# Designing a minibinder for the Obg domain

The target is the Obg domain of the GTPase Obg from Clostridium novyi.

Target sequence: MFIDTAKILVKSGNGGNGCISFRREKYVAMGGPNGGDGGNGGSVILVADRNLTTLLDFTYRRKYVADNGEDGGNSKCFGKKGEDLYIKVPIGTVVKDVETGKTMVDLAKEGDSYIVARGGKGGKGNYHFATPTRQAPNFAEPGMPGEERMINLEIKLL

Starting binder sequence: MLSPAAIEEFERRFDALSDPEAQLRLLRELIERWLREQGPVAERAAERLKEAIKEVPGLDDPEVRVQLKIFVLDYISRAIDFARQ

Folding the sequences together gives this model.
Amino acid sequence: MFIDTAKILVKSGNGGNGCISFRREKYVAMGGPNGGDGGNGGSVILVADRNLTTLLDFTYRRKYVADNGEDGGNSKCFGKKGEDLYIKVPIGTVVKDVETGKTMVDLAKEGDSYIVARGGKGGKGNYHFATPTRQAPNFAEPGMPGEERMINLEIKLL
Amino acid sequence: MLSPAAIEEFERRFDALSDPEAQLRLLRELIERWLREQGPVAERAAERLKEAIKEVPGLDDPEVRVQLKIFVLDYISRAIDFARQ
Repeated sequence: MFIDTAKILVKSGNGGNGCISFRREKYVAMGGPNGGDGGNGGSVILVADRNLTTLLDFTYRRKYVADNGEDGGNSKCFGKKGEDLYIKVPIGTVVKDVETGKTMVDLAKEGDSYIVARGGKGGKGNYHFATPTRQAPNFAEPGMPGEERMINLEIKLL
Repeated sequence: MLSPAAIEEFERRFDALSDPEAQLRLLRELIERWLREQGPVAERAAERLKEAIKEVPGLDDPEVRVQLKIFVLDYISRAIDFARQ
């Protein structure tokens, strides 16, 4: 069965939160900040693949969600990046943003790729706010949200 | 839109104040201006930022308020860079 249009929801991962933590040092009442960064969220990426000729698979799965980045940890332990999600489409697939109606990309050649939802940035841990003063803030950056959008896939005719 | 000049003007106003409530009010106004100018992605990021700073201890210490300013400006700058890609 040939399917030449499909509409799917793509959602990238959020960045992980930065960590709030402080070193424990012998004979020191309060050590300096050492909270690590959160990891970036995974992106959702379309890739043109010559082995696909139809959008039929998108009738079975219509929601594609990449992984979140992991939160940061103590002792400058950085959160893992969320894995990117790769979605194979036929060569000649045109991608449009449903909300705006704009064409985002034409994936015309084998291996052409396009990020349809970018992963959010991981938040900075409190180790970035170390200061020579004694009053370091007890906070860290939250992870930045990823993107969510509905996209239309169309196989270009002629 | 938060240009480098607008950020520099904000910092001059912030640094000239000594009243904690005035400084915090100015900081909230910056976040709300950013929210109005950047659309839905900024809205979600601004909400996360507001929650992260909701109960920061030590705000009676001017050094803590300066570090909070630096933290907020860095987060907004990174969010703007993300939105431009």

All structures and binding outcomes here are computed predictions, and none has been measured experimentally.

## Helix 4 and the target's glycine-rich loop

The mutant p.Asp74Asn is predicted to be neutral, so the starting design remains the parent sequence, the best design so far. Binder Asp74 forms a salt bridge with target Lys124 but also lies near the negative target Glu141. The uncharged Asn keeps no steady contact, so removing an attraction and a repulsion together may roughly balance.

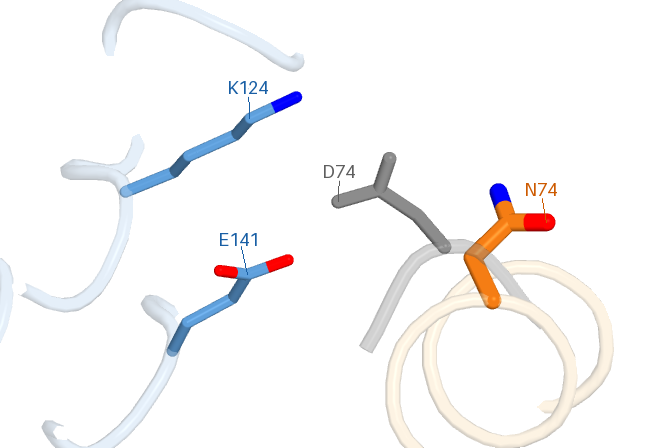
The swap p.Asp74Asn, with the old side chain in gray, the new one in orange, and target Lys124 and Glu141 in blue. Here and below, any dashes link polar atoms that lie close in one sampled model; a bond that most other predictions lack is treated as absent in the text.

With p.Leu49Trp/p.Tyr75Asn/p.Arg78Ser/p.Gln85Thr comes a large predicted loss. In the parent sequence, Tyr75 lies against target Glu141, Pro142 and Met144, while Arg78 pairs with Glu141 and hydrogen-bonds to the target backbone at Gly122. The mutant cannot be placed reliably on the target. Shortening both side chains may strip away that support, but no single swap can be blamed.

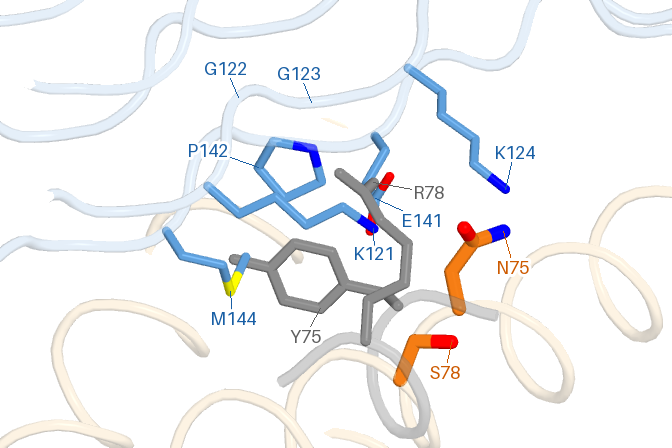
The swaps p.Tyr75Asn and p.Arg78Ser, with target Gly122, Lys124, Glu141, Pro142 and Met144.

The pair p.Asp61Thr/p.Phe82Tyr is probably inferior by the score and is not kept. Binder Phe82 lies along target Arg118 to Lys121, where glycines leave the backbone accessible to a flat ring. Tyr hydrogen-bonds to the backbone of target Arg118 and Pro145 but leaves those glycines, possibly a poor exchange. Binder Thr61 only grazes target Gln135, and its share cannot be separated.

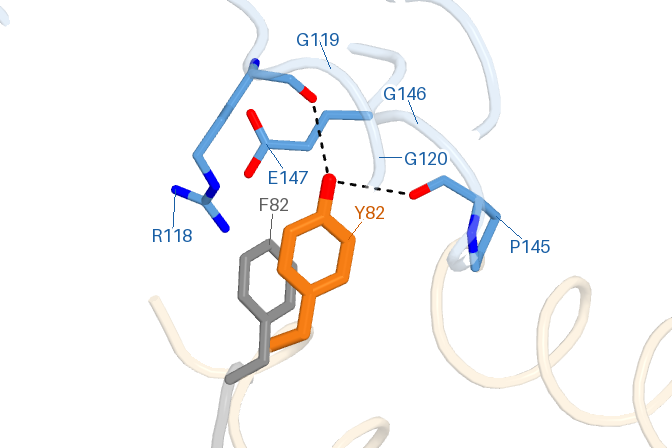
The swap p.Phe82Tyr, with the old binder laid onto the new pose, near target Arg118, Gly119, Gly120 and Pro145.

## Around target Phe129 and Phe139

The mutant p.Ile53Met/p.Phe71Ile gives a large predicted gain and becomes the parent sequence. On binder helix 3, Ile53 has no steady contact, whereas the longer, flexible Met reaches target Phe139. On helix 4, Ile71 retains the old ring's contacts with target Phe129 and Phe139, trading Ala140 and Glu141 for Pro137. Binder Ala52 also meets Phe139 now. A snugger hydrophobic cluster is a plausible reason, with the credit belonging to the pair.

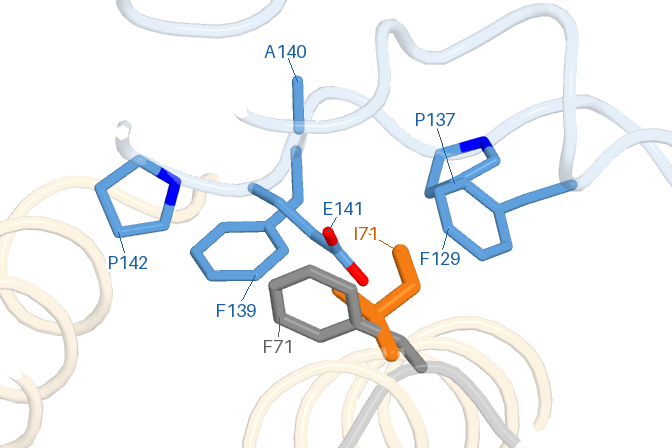
The swap p.Phe71Ile among target Phe129, Pro137, Phe139, Ala140 and Glu141.

## Behind the binding face

The swap p.Ser77Gly is predicted to stabilize the complex and is carried forward. Neither residue at this helix 4 position makes lasting contact with the target, though binder Val41 gains contacts with target Pro145 and Glu147. Glycine usually costs helix stability, so the benefit may be indirect, perhaps a small shift in how the helices sit.

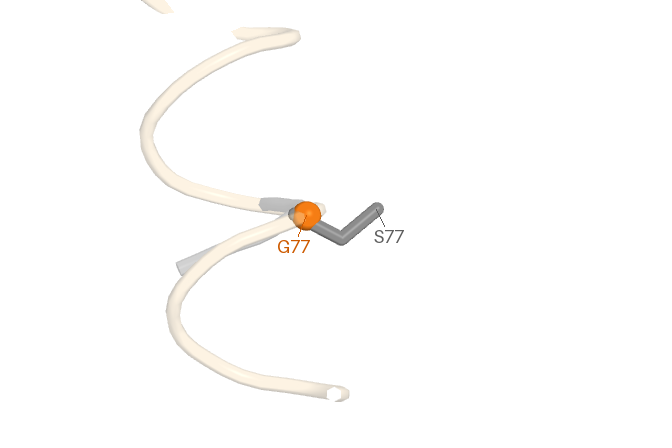
The swap p.Ser77Gly, with no target residue close enough to draw.

A slight predicted loss follows p.Glu43Arg, which is not kept. This charge reversal on helix 3 involves no steady target contact before or after. Binder Val41 loses its hold on target Pro145 and Glu147, and binder Arg48 also leaves Pro145, which may account for the dip.

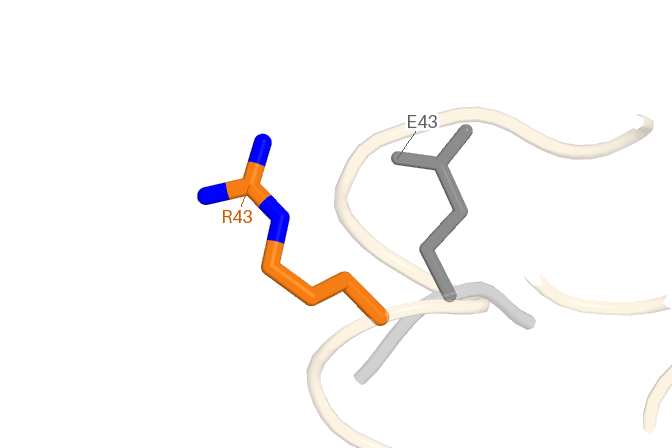
The swap p.Glu43Arg, with no target residue in drawing range.

The mutant p.Leu30Val/p.Glu37Arg/p.Glu43Arg/p.Asp60Glu is slightly superior by the score, and all four swaps enter the parent sequence. Position 30 is in helix 2, 43 in helix 3, and 37 and 60 in loops. None engages the target in either form, so contacts do not explain the gain. Note that Arg43, slightly unfavorable alone, is tolerated in this company.

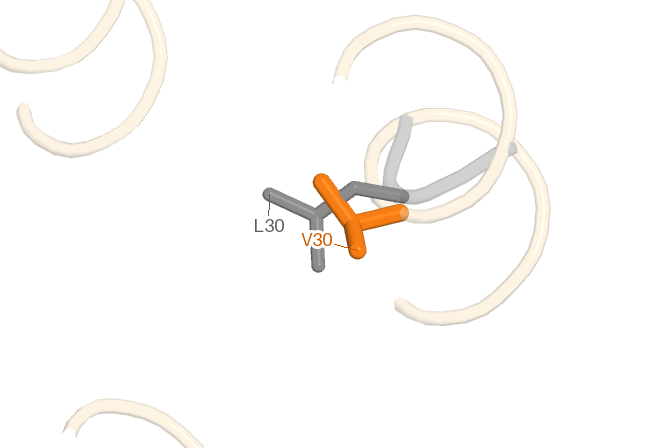
The swap p.Leu30Val, too far from the target for any of its residues to appear.

## The rim at target Arg134 and Arg118

The pair p.Gln38Glu/p.Glu63Asp is predicted to be neutral, and the parent sequence stands. Binder loop position 38 stays clear of the target. On helix 4, Glu63 only brushes target Gln135, while Asp63 forms a salt bridge with target Arg134. Binder Val41 and Arg48 meanwhile slip off target Pro145, possibly offsetting any benefit.

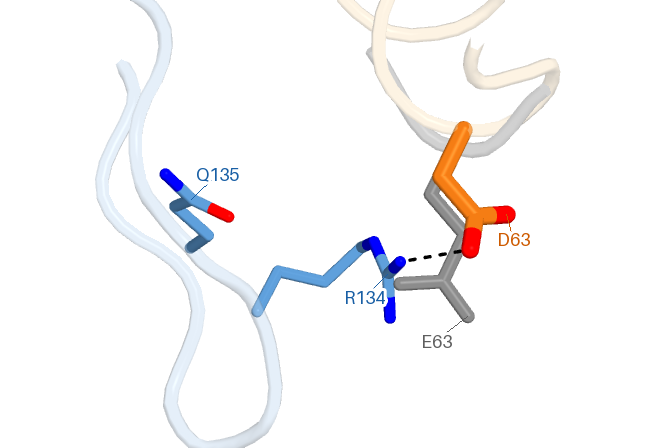
The swap p.Glu63Asp beside target Arg134 and Gln135.

Predicted binding is essentially unchanged by p.Gln85Trp, so Gln stays. This C-terminal binder residue hydrogen-bonds to target Arg118, and Trp instead rests against the same arginine. The two interactions may be of similar worth at a chain end, which is often mobile.

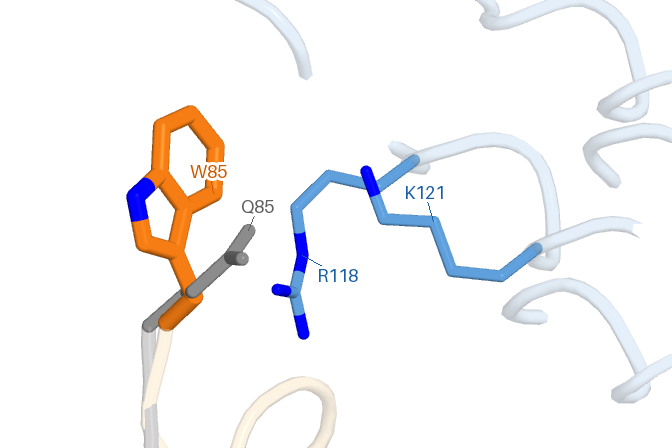
The swap p.Gln85Trp beside target Arg118 and Lys121.

The swap p.Ile70Glu brings neither a predicted gain nor a loss and is left behind. Binder Ile70 on helix 4 has no steady target partner, while Glu forms a salt bridge with target Arg134. Exposed charges are already well solvated by water, which may be why pairing them adds so little.

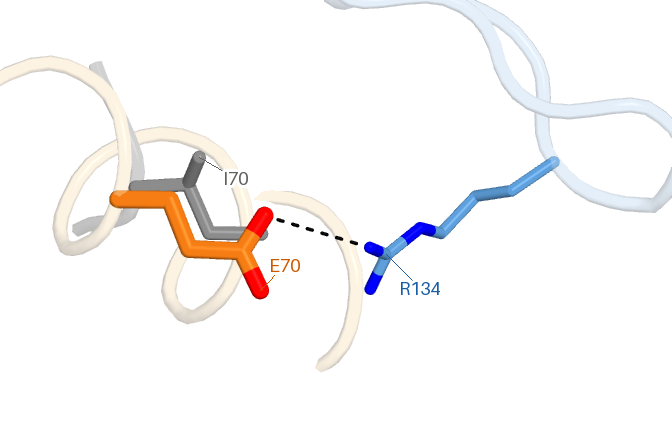
The swap p.Ile70Glu with target Arg134.

## Along the target loop from Gln135 to Glu147

The mutant p.Arg48Val/p.Ala79Phe is predicted to weaken binding and is dropped. From helix 3, binder Arg48 spans target Pro142 and Pro145 and hydrogen-bonds to the Gly143 backbone, whereas the short Val retains only Pro142. On helix 4, Phe79 meets target Met144 more fully than Ala does. Losing arginine's reach may outweigh this, though the added ring could also be at fault.

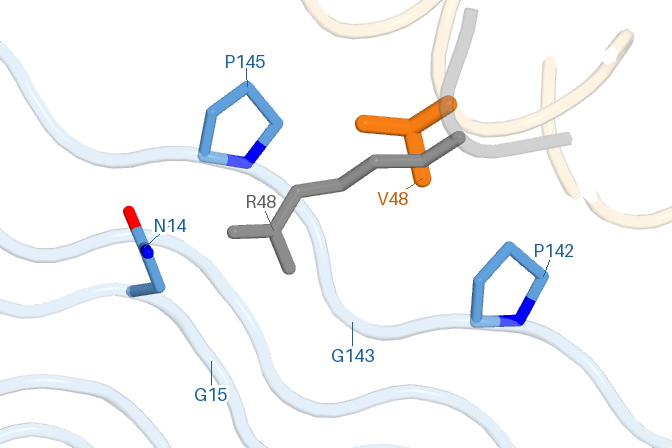
The swap p.Arg48Val near target Asn14, Gly15, Pro142, Gly143 and Pro145.

The pair p.Glu63Ala/p.Ile71Trp is predicted to be strongly deleterious. Binder Ala63 gives up only a glancing contact with target Gln135. Trp71 keeps the partners of Ile and extends to target Lys124 through Asn126, Ala140 and Glu141, but binder Leu49 and Ala52 both lose target Phe139. The bulky indole may wedge the cluster apart, even as it touches more of the target itself.

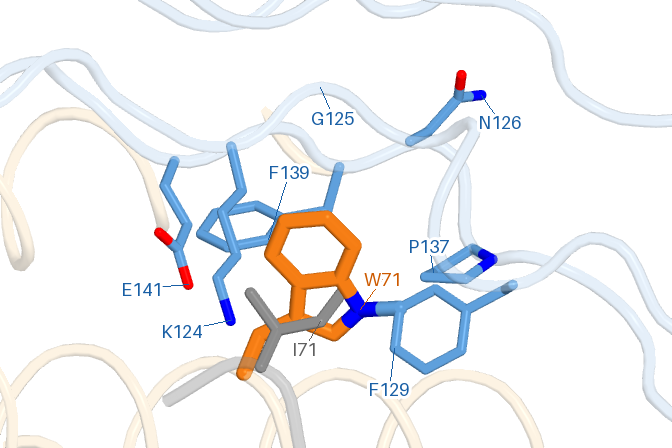
The swap p.Ile71Trp among target Lys124, Asn126, Phe129, Pro137, Phe139 and Glu141.

Made from the same parent sequence, p.Ile71Trp/p.Phe82Arg is predicted to destabilize the complex greatly. Binder Arg82 forms a salt bridge with target Glu147 and backbone hydrogen bonds to Arg118 and Pro145, but abandons Gly119 to Lys121. Binder Leu49 and Ala52 again lose target Phe139. The repetition casts suspicion on Trp71, although neither mutant isolates it.

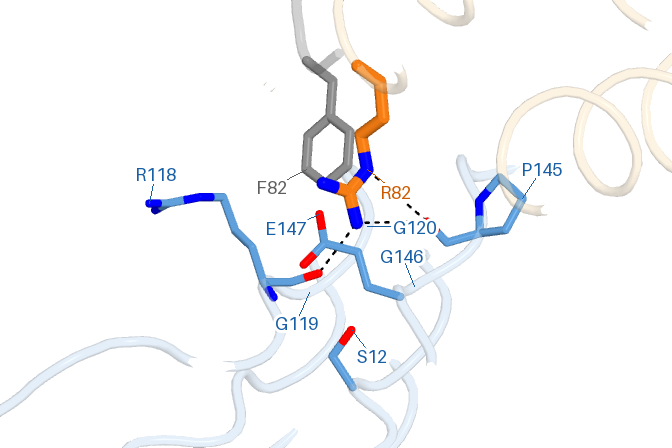
The swap p.Phe82Arg near target Arg118, Gly119, Gly120, Pro145 and Glu147.

The single swap p.Ile71Leu produces a predicted loss, so Ile stays. Leu keeps target Phe129 and Phe139 but shifts from Pro137 toward Ala140 and Glu141, which Phe and Trp at this position also touch. Binder Leu49 loses target Phe139 as well. Because Leu and Ile are isomers, shape seems to matter here, with the β-branched Ile fitting best.

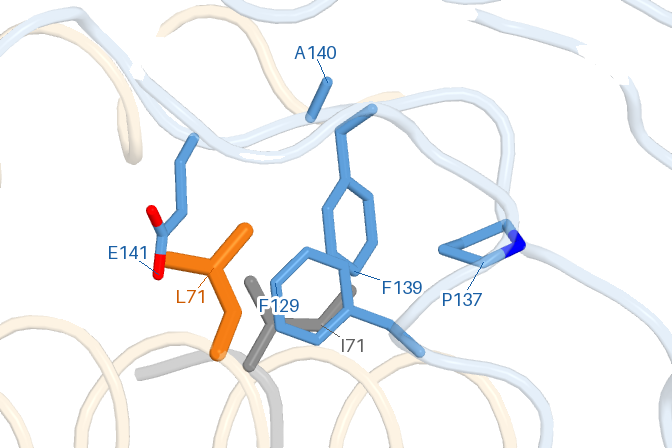
The swap p.Ile71Leu among target Phe129, Pro137, Phe139, Ala140 and Glu141.

The mutant p.Arg78Gln is level with the parent sequence by the score and is not adopted. Gln replaces the salt bridge to target Glu141 with a hydrogen bond and gives up target Gly122, Lys124 and Met144. It also removes a positive charge from beside Lys124, which may compensate.

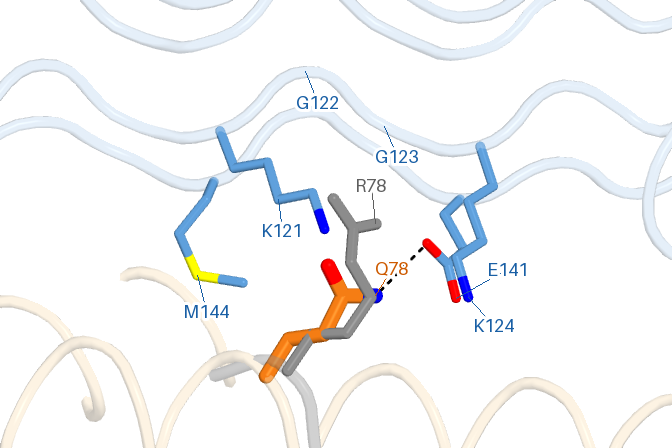
The swap p.Arg78Gln with target Gly122, Lys124, Glu141 and Met144.

The combination p.Leu49Ile/p.Gln67Tyr/p.Arg78Thr/p.Phe82Ser is predicted to be deleterious. Binder Ile49 keeps target Phe139 and adds Pro142, and binder Tyr67 spreads beyond target Pro137 to Thr131, Arg134 and Gln135. However, binder Thr78 and Ser82 reach only target Met144, the serine faintly. Releasing the glycine-rich loop probably outweighs the additions, though the swaps cannot be separated.

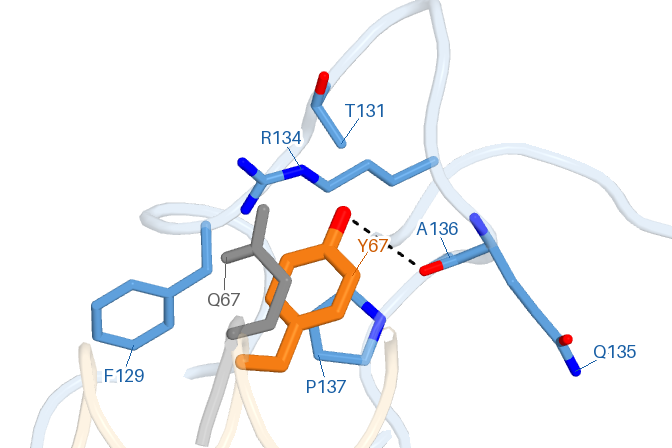
The swap p.Gln67Tyr near target Thr131, Arg134, Gln135 and Pro137.

## The whole interface

The best design is p.Leu30Val/p.Glu37Arg/p.Glu43Arg/p.Ile53Met/p.Asp60Glu/p.Phe71Ile/p.Ser77Gly, a large predicted gain over the start, with a confidently modelled interface.

Final binder sequence: MLSPAAIEEFERRFDALSDPEAQLRLLREVIERWLRRQGPVARRAAERLKEAMKEVPGLEDPEVRVQLKIIVLDYIGRAIDFARQ

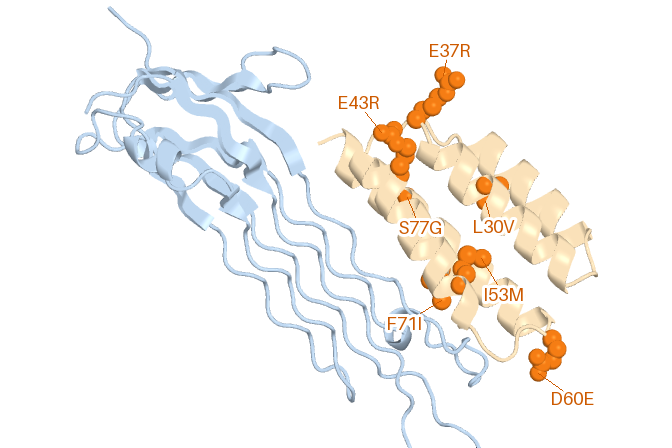
The final complex, with the target in pale blue, the binder in pale orange and side chains that differ from the start as orange spheres.

The predictions favor a closely fitted hydrophobic cluster around target Phe139, built from binder Leu49, Ala52, Met53, Val56, Leu68 and Ile71. The largest gain pairs flexible Met at 53 with compact, β-branched Ile at 71. Leu is disfavored at 71, and both mutants carrying Trp there fare much worse. Away from the contacts, Gly is preferred to Ser at 77.

Beside this cluster, the predictions favor long or aromatic side chains that follow the target's loops: binder Arg48 and Tyr75 along target Glu141 to Pro145, and binder Phe82 on target Arg118 to Lys121. Mutants replacing these fare worse, only probably so for Tyr82, and always with other swaps present. Binder positions 74 and 78 each tolerate a neutral amide, and 85 tolerates Trp. New salt bridges to target Arg134 bring no predicted benefit, so avoid giving up packing on Phe139 or the neighboring loops for extra contacts at the rim.